The starting design is a 126-residue nanobody that sits against the helices and a neighbouring strand of PqqD, the pyrroloquinoline quinone biosynthesis peptide chaperone from Deinococcus. All structures and outcomes described here are model predictions, and none has been measured.

Target sequence: MTLRLYRGARLRYDRTRDQHVLLRAEEVTELNATAHEILSLCDGRTQAALVDELRSRYPQADPDDLAADVAEFLAEAHASQWVQRDGSGQDGAERAEPEQEGAGQDVTGHDGVGA

Starting nanobody: QVQLQESGGGLVMTGGSLRLSCAVSGRTFLLNPMAWFRQAPGKEREFVSGMLLDTDSTYSADSVKDRFTISRDKTKNTVYLQMNSLKPEDTAVYYCAANTSGRSGREAFEGGMDYWGQGTQVTVSS

Co-folded model of the target and the binder:
């Protein structure tokens, strides 16, 4: 199971709001820093790889709590069409593509996603 | 999966002060924001003050912003409401609330909160 932003969804930094946002289906959603960081790691990696990366960044966090919070966040993000999973049967996405299509709108956000 | 517990309410005279505490337990990695709401008898619950935990930015309702201060203890995931110059119209049940959905900004407080405490009574007497 690999994770990507839902098709057409994009992360941006909104300088007017001084906030990271998710753009999807003509909706703008303001994100806290943790949510933006998780979504930035949805780049074709597995959930396990994403959790491992976050555990290395936050060694002071309880690792089981972190994993559970990330899992719950990703389930809600999947339900909200922010994120899609390969092999979960979403919209006939049979083959994962590693590249972000439609990227390149902002100056800072996509450089942070690359890990 | 998050539990919120308020404390610090009670009876206080007009002009007095109280400090409310909200302790968070459970999974807190995505906890943000936190806020205080209140509900007076016969009225709808209203926003009092809130904090974005990633930036420490705060927001308060106009009726309280000169008198109430929200703050937090980062080591305990505890949020406080310092209430000064209390008035009888501040009498209400005060609720702690929090989100874990990853949403932020001022509008996070307007869209409804994911978790609520049981409330603590504040009564301001003449």
């Amino acid at each position: 199971m690999t994770l990507r932003l839902y098709r057409g969804a994009r992360l941006r930094y909104d300088r007017t709001r001084d906030q990271h946002v998710l753009l999807r289906a003509e909706e703008v959603t303001e994100l806290n820093a943790t949510a933006h960081e998780i979504l930035s790691l949805c780049d074709g990696r597995t959930q396990a790889a994403l959790v491992d990366e976050l555990r290395s960044r936050y060694p002071q966090a309880d690792p089981d709590d972190l994993a559970a919070d990330v899992a719950e966040f990703l389930a809600e993000a999947h339900a909200s069409q922010w994120v899609q999973r390969d092999g979960s049967g979403q919209d006939g996405a049979e083959r994962a593509e590693p590249e972000q299509e439609g990227a390149g709108q902002d100056v800072t956000g996509h450089d942070g996603v690359g890990a | 999966q998050v539990q919120l517990q308020e404390s610090g309410g009670g009876l206080v005279m007009t002009g007095g002060s109280l400090r409310l505490s909200c302790a968070v337990s459970g999974r807190t990695f995505l906890l943000n924001p936190m806020a205080w709401f209140r509900q007076a008898p016969g009225k709808e619950r209203e926003f009092v003050s809130g904090m974005l935990l990633d930036t420490d930015s705060t927001y308060s309702a106009d009726s309280v912003k000169d008198r109430f201060t929200i703050s937090r203890d980062k080591t305990k995931n505890t949020v406080y409401l310092q209430m000064n110059s209390l008035k009888p119209e501040d009498t209400a049940v005060y609720y702690c609330a929090a989100n874990t959905s990853g949403r932020s900004g001022r509008e996070a407080f307007e869209g409804g909160m994911d978790y609520w405490g049981q409330g603590t009574q504040v009564t301001v007497s003449s």

Residues are numbered sequentially along each chain, not by an antibody scheme. In CDR1, Arg27 forms salt bridges with target Asp69 and Glu72, while Phe29 and Leu30 lie against the helical surface around target Thr34. In CDR2, Asp54 hydrogen-bonds to the backbone of target Ala33. In CDR3, Gly102 and Ser104 pair backbone to backbone with target Asn32 and Glu30, respectively, and Arg103 rests on target Thr29 and Trp82. Each mutant is made from and compared with the reference, meaning the best design so far.

The Arg27Tyr/Asn32Gln mutant scores below the starting design. Tyr27 keeps neither of the arginine's salt bridges, and Gln32 loses the contact with target Asn32. Neither new side chain touches the target steadily. Elsewhere, binder Tyr115 gains a hydrogen bond to target Glu72, but binder Asp114 comes close to the same carboxylate. Poorer charge matching is a plausible cause, although the mutations are not separated.

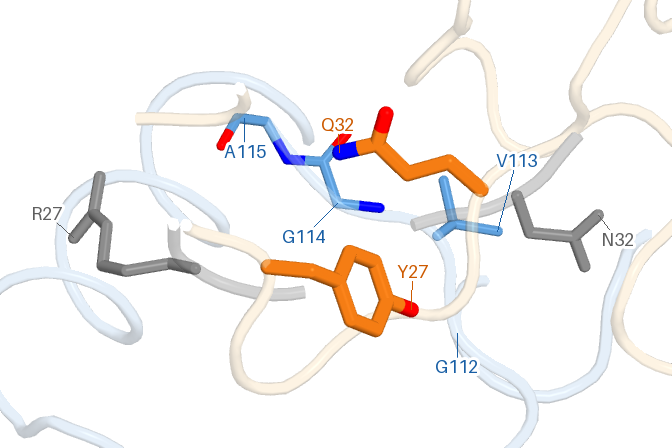
Arg27Tyr and Asn32Gln near target Gly112 to Ala115, with the old binder laid onto the new pose, old side chains gray, new ones orange and target residues blue. These views use one predicted model apiece and draw its polar contacts as dashes; the text goes by what most predictions agree on, which may be fewer bonds.

Ser104Lys scores far below the reference. The serine fits against target Glu30, Leu31 and Asn32, whereas the mutant has no reliably predicted placement. Lysine might seem suited to the nearby glutamate, but its length probably interferes with the close backbone pairing.

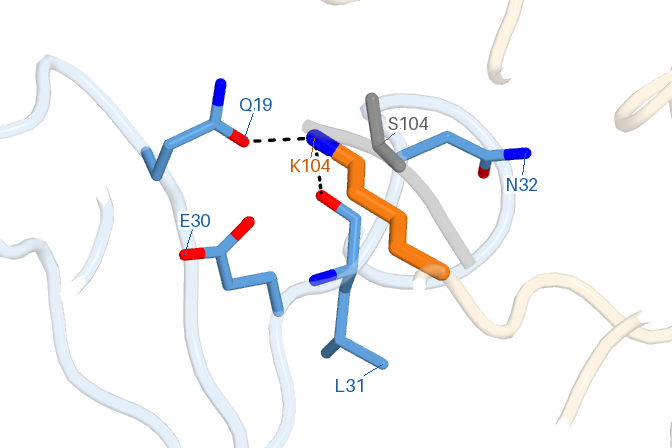
Ser104Lys beside target Gln19, Glu30, Leu31 and Asn32.

Asn99Ser scores above the reference and replaces it. Neither side chain at this CDR3 position makes a lasting contact with the target, so the contacts do not explain the gain. An effect on loop shape is possible.

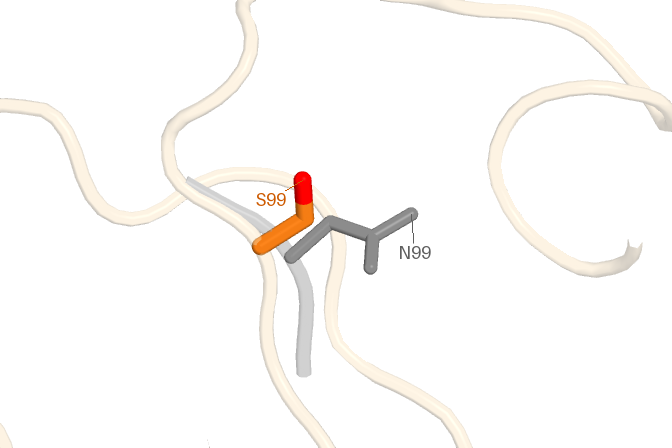
Asn99Ser, with no target residue near enough to draw.

On the Ser99 background, Arg27Leu with Leu30Gln scores far below the reference, and the complex becomes uncertain. Leucine cannot reproduce the salt bridges of Arg27, and glutamine puts a polar amide where Leu30 meets target Ile38 and Phe73. Either change could be responsible.

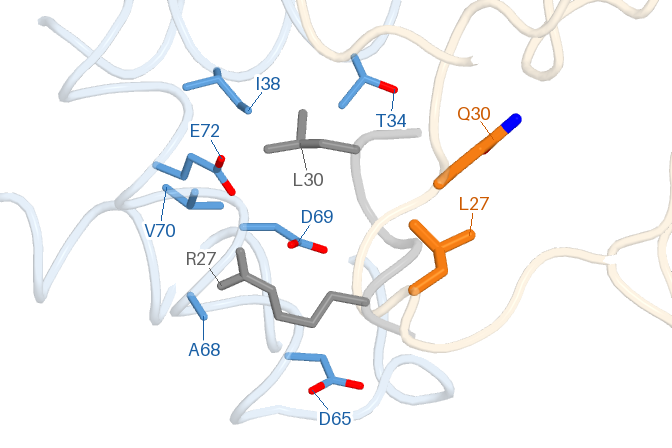
Arg27Leu and Leu30Gln laid onto the earlier pose, near target Thr34, Ile38, Asp69 and Glu72.

Combining Ser101Gly and Ser104Tyr gives a mutant that scores far below the reference. Ser101 only grazes target Phe73 and Trp82, while Ser104 lies directly along the target strand. No dependable arrangement emerges for the mutant. The ring may crowd the strand, and glycine may also loosen CDR3.

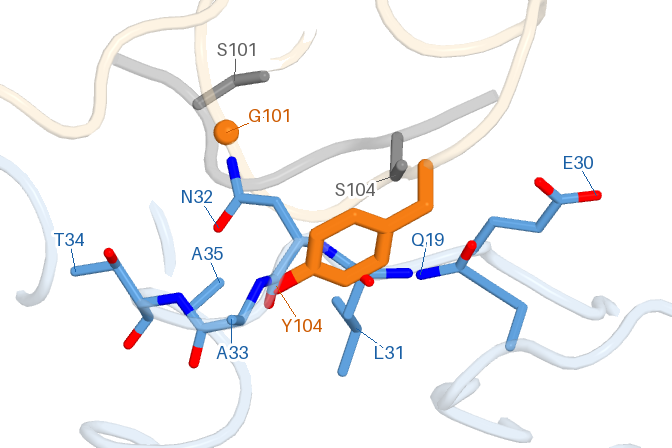
Ser101Gly and Ser104Tyr laid onto the earlier pose, with target Gln19 and Glu30 to Ala35.

Gly102Tyr with Ser104Tyr also scores far below the reference, and the nanobody cannot be placed with confidence. Both original residues hydrogen-bond to the target through their backbones. Such bonds need the chains to approach closely, which aromatic rings on either side of binder Arg103 probably hinder.

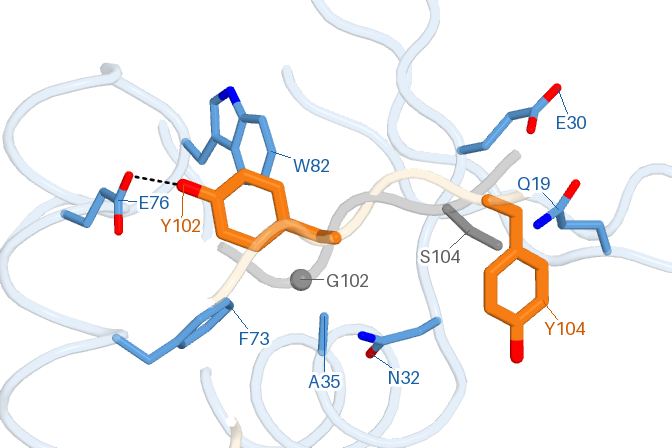
Gly102Tyr and Ser104Tyr among target Glu30, Asn32, Phe73 and Trp82.

The Leu30Ser/Met34Val mutant scores above the reference, and both CDR1 mutations are carried forward. Ser30 only brushes target Thr34, Ile38, Asp69 and Phe73, against which leucine packs, and binder position 34 has no stable target contact in either form. Meanwhile, Arg27 gains packing against target Asp69, and Asp54 against target Asn32. Smaller side chains may let the loops settle, but neither mutation can be credited alone.

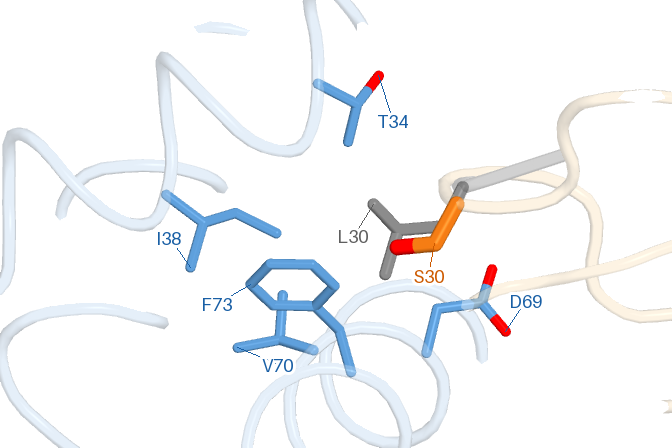
Leu30Ser facing target Thr34, Ile38, Asp69, Val70 and Phe73.

Tyr115Arg scores far below this new reference. The tyrosine, at the end of CDR3, leans on target Glu72 and hydrogen-bonds to it. Arginine could in principle pair with that glutamate, yet the mutant has no well-defined pose. The ring may supply packing or loop support that a positive charge cannot replace.

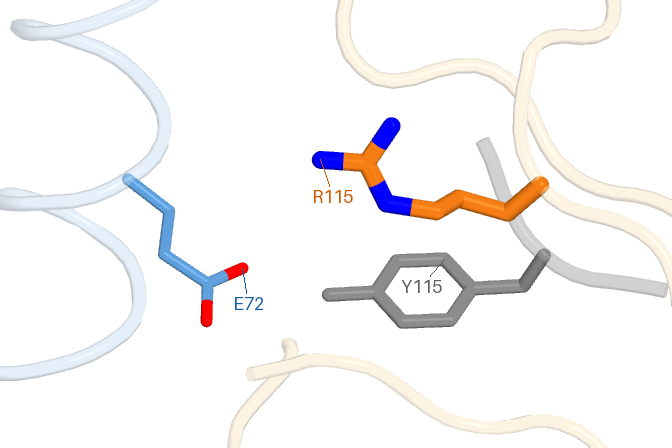
Tyr115Arg next to target Glu72.

Together, Ser30Leu and Ser104Thr score below the reference. Leu30 recovers its earlier packing, and Thr104 keeps the serine's contacts while also reaching target Gln19. However, binder Asn32 no longer packs against target Asn32, nor Asp54 against target Ala33. Added bulk may therefore come at the expense of neighbouring contacts, although each mutation's share is unknown.

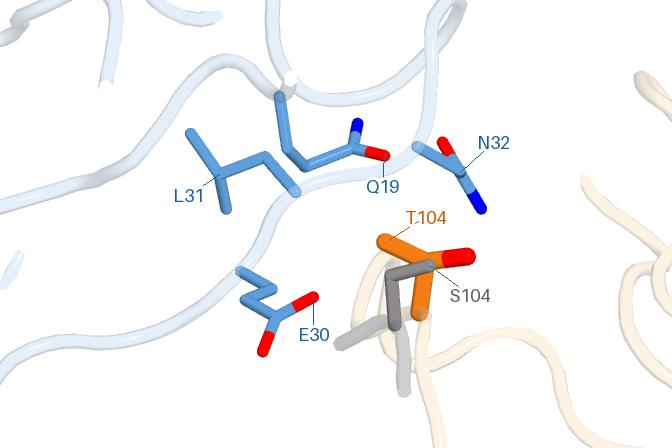
Ser104Thr beside target Gln19, Glu30, Leu31 and Asn32.

Gly102Val with Arg103Met scores far below the reference and yields no trustworthy complex. Methionine could plausibly cover target Thr29 and Trp82 as arginine does. The branched valine, at the backbone bond to target Asn32, is thus the likelier obstacle, though this pair does not establish it.

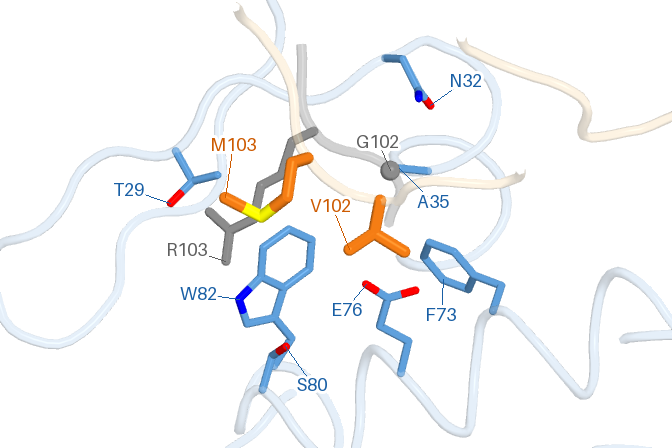
Gly102Val and Arg103Met near target Thr29, Asn32, Phe73 and Trp82.

Gly102Trp alone scores far below the reference. It retains the backbone bond to target Asn32, adds packing against target Ala35 and Phe73, and hydrogen-bonds to target Glu76. The nanobody shifts, however. Although Ser30 and Ser101 gain hydrogen bonds, Arg27 comes away from target Asp65 and Ala68, and Phe29 loses its backbone bond to target Asp69. Making room for the indole appears to disturb the fit of CDR1.

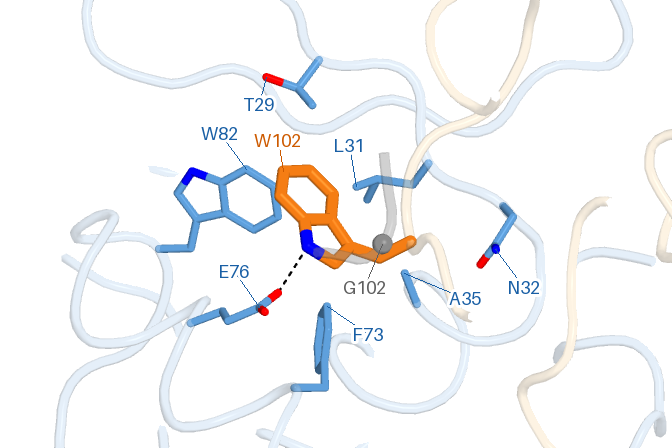
Gly102Trp among target Asn32, Ala35, Phe73, Glu76 and Trp82.

With Asp54Val and Ser104Ile, the design scores far below the reference, and its position on the target is unresolved. The valine side chain cannot make the aspartate's hydrogen bond to target Ala33, and isoleucine adds branched bulk beside target Glu30. Both may impair the fit to the same short target segment.

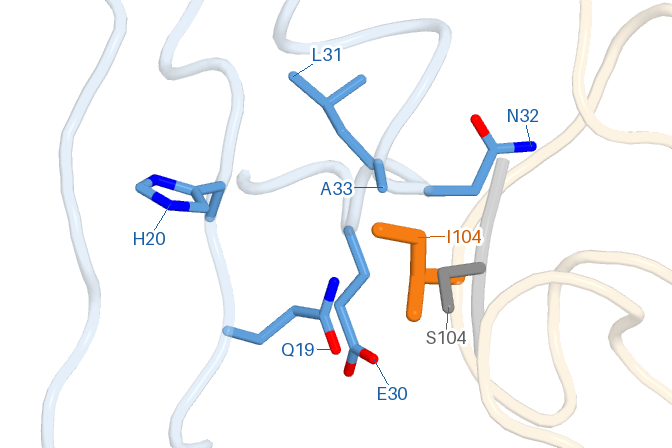
Ser104Ile laid onto the earlier pose, near target Gln19, His20 and Glu30 to Ala33.

The Arg27Lys/Ser101Thr mutant scores far below the reference and has no convincing placement. In the reference, Arg27 supplements its salt bridges with a hydrogen bond to the backbone of target Ala68, and the Ser101 backbone bonds to target Glu76. Lysine keeps the charge but lacks arginine's broad hydrogen-bonding group, while threonine adds a branch beside Gly102. Either difference may matter.

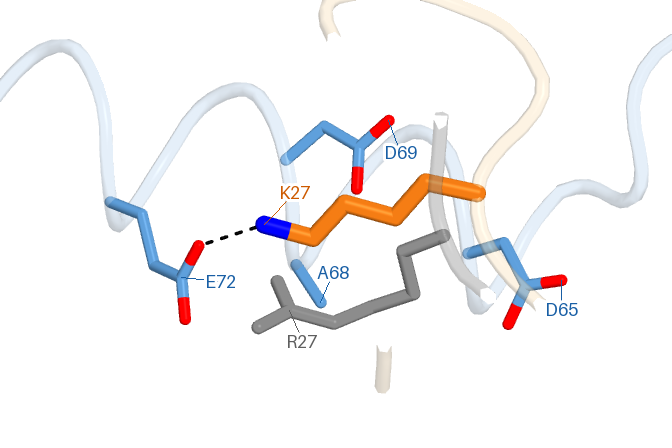
Arg27Lys facing target Asp65, Ala68, Asp69 and Glu72.

Arg103Lys scores about level with the reference and is not retained. Lysine lies against target Thr29 and Trp82 just as arginine does. Neither forms a salt bridge, which suggests that this site mainly uses the hydrocarbon part of the side chain.

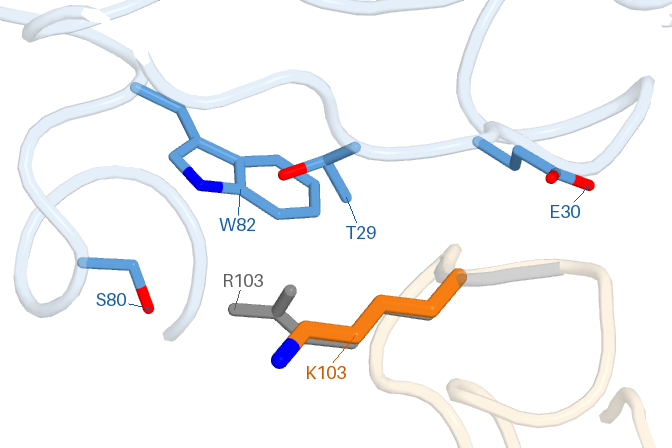
Arg103Lys near target Thr29, Glu30, Ser80 and Trp82.

Thr100Arg with Arg103Ile scores above the reference and takes its place. Thr100 touches target Glu72 and hydrogen-bonds to target Glu76, whereas Arg100 forms salt bridges with target Asp69 and Glu72 and lies along Glu72 and Phe73. Ile103 preserves the contacts with target Thr29 and Trp82 without a charge. The pose shifts, so that Ser30 hydrogen-bonds to target Asp69 and packs against Phe73, while Arg27 gives up its salt bridge to Asp69. Moving a positive charge from a largely nonpolar site to the acidic helix plausibly helps, but the gain belongs to the pair.

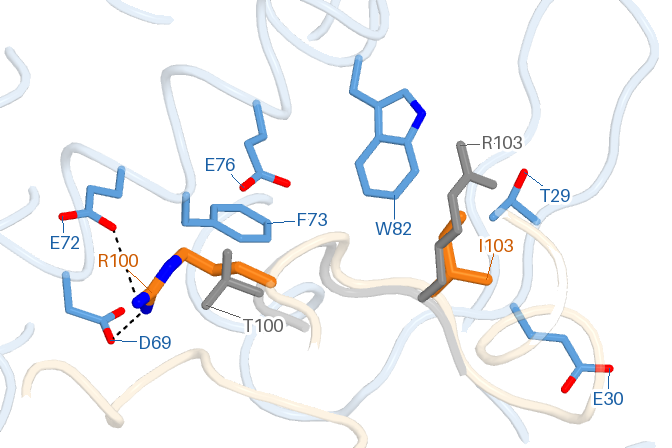
Thr100Arg and Arg103Ile with target Thr29, Asp69, Glu72, Phe73 and Trp82.

Asn32Lys with Ser101Arg scores far below the updated reference. Lys32 touches target Thr34 instead of target Asn32, and Arg101 forms a salt bridge with target Glu76, which the serine only skims. The nanobody moves, and Asp54 gains a hydrogen bond to the backbone of target Thr34. These contacts do not readily explain the loss, though the longer side chains may force a poorer overall fit.

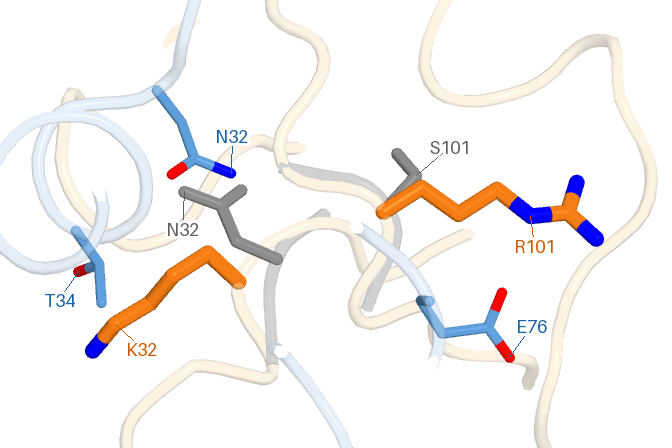
Asn32Lys and Ser101Arg near target Asn32, Thr34 and Glu76.

The best design carries Leu30Ser, Met34Val, Asn99Ser, Thr100Arg and Arg103Ile. It scores far above the starting design, and its interface is predicted with confidence.

Final nanobody: QVQLQESGGGLVMTGGSLRLSCAVSGRTFSLNPVAWFRQAPGKEREFVSGMLLDTDSTYSADSVKDRFTISRDKTKNTVYLQMNSLKPEDTAVYYCAASRSGISGREAFEGGMDYWGQGTQVTVSS

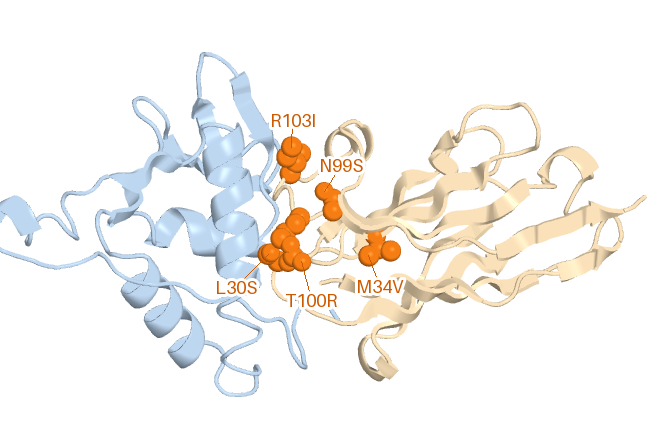
The final complex, with the target pale blue, the binder pale orange and side chains that differ from the start shown as orange spheres.

The predictions favor a binder that meets the target's acidic helix with arginines at positions 27 and 100 and keeps Tyr115 against target Glu72. Phe29, never varied, provides hydrophobic packing among target Ile38, Leu54, Tyr58, Leu66 and Val70, with a small, polar Ser30 beside it. Binder Asn32 and Asp54 cover target Asn32 and Ala33. Along the target strand and adjoining loop, the preferred arrangement is glycine at 102 and serine at 104 for backbone pairing, flanking a residue at 103 that offers hydrocarbon surface to target Trp82. Val34 and Ser99 accompany these features without steady target contact.

The predictions disfavor every mutant that enlarges position 102 or 104, or replaces Tyr115. The same holds for changes to binder Arg27, Asn32, Asp54 and Ser101, although these are tested only in pairs. An added contact or salt bridge does not by itself improve predicted binding, and seems to help only when the rest of the interface can accommodate it.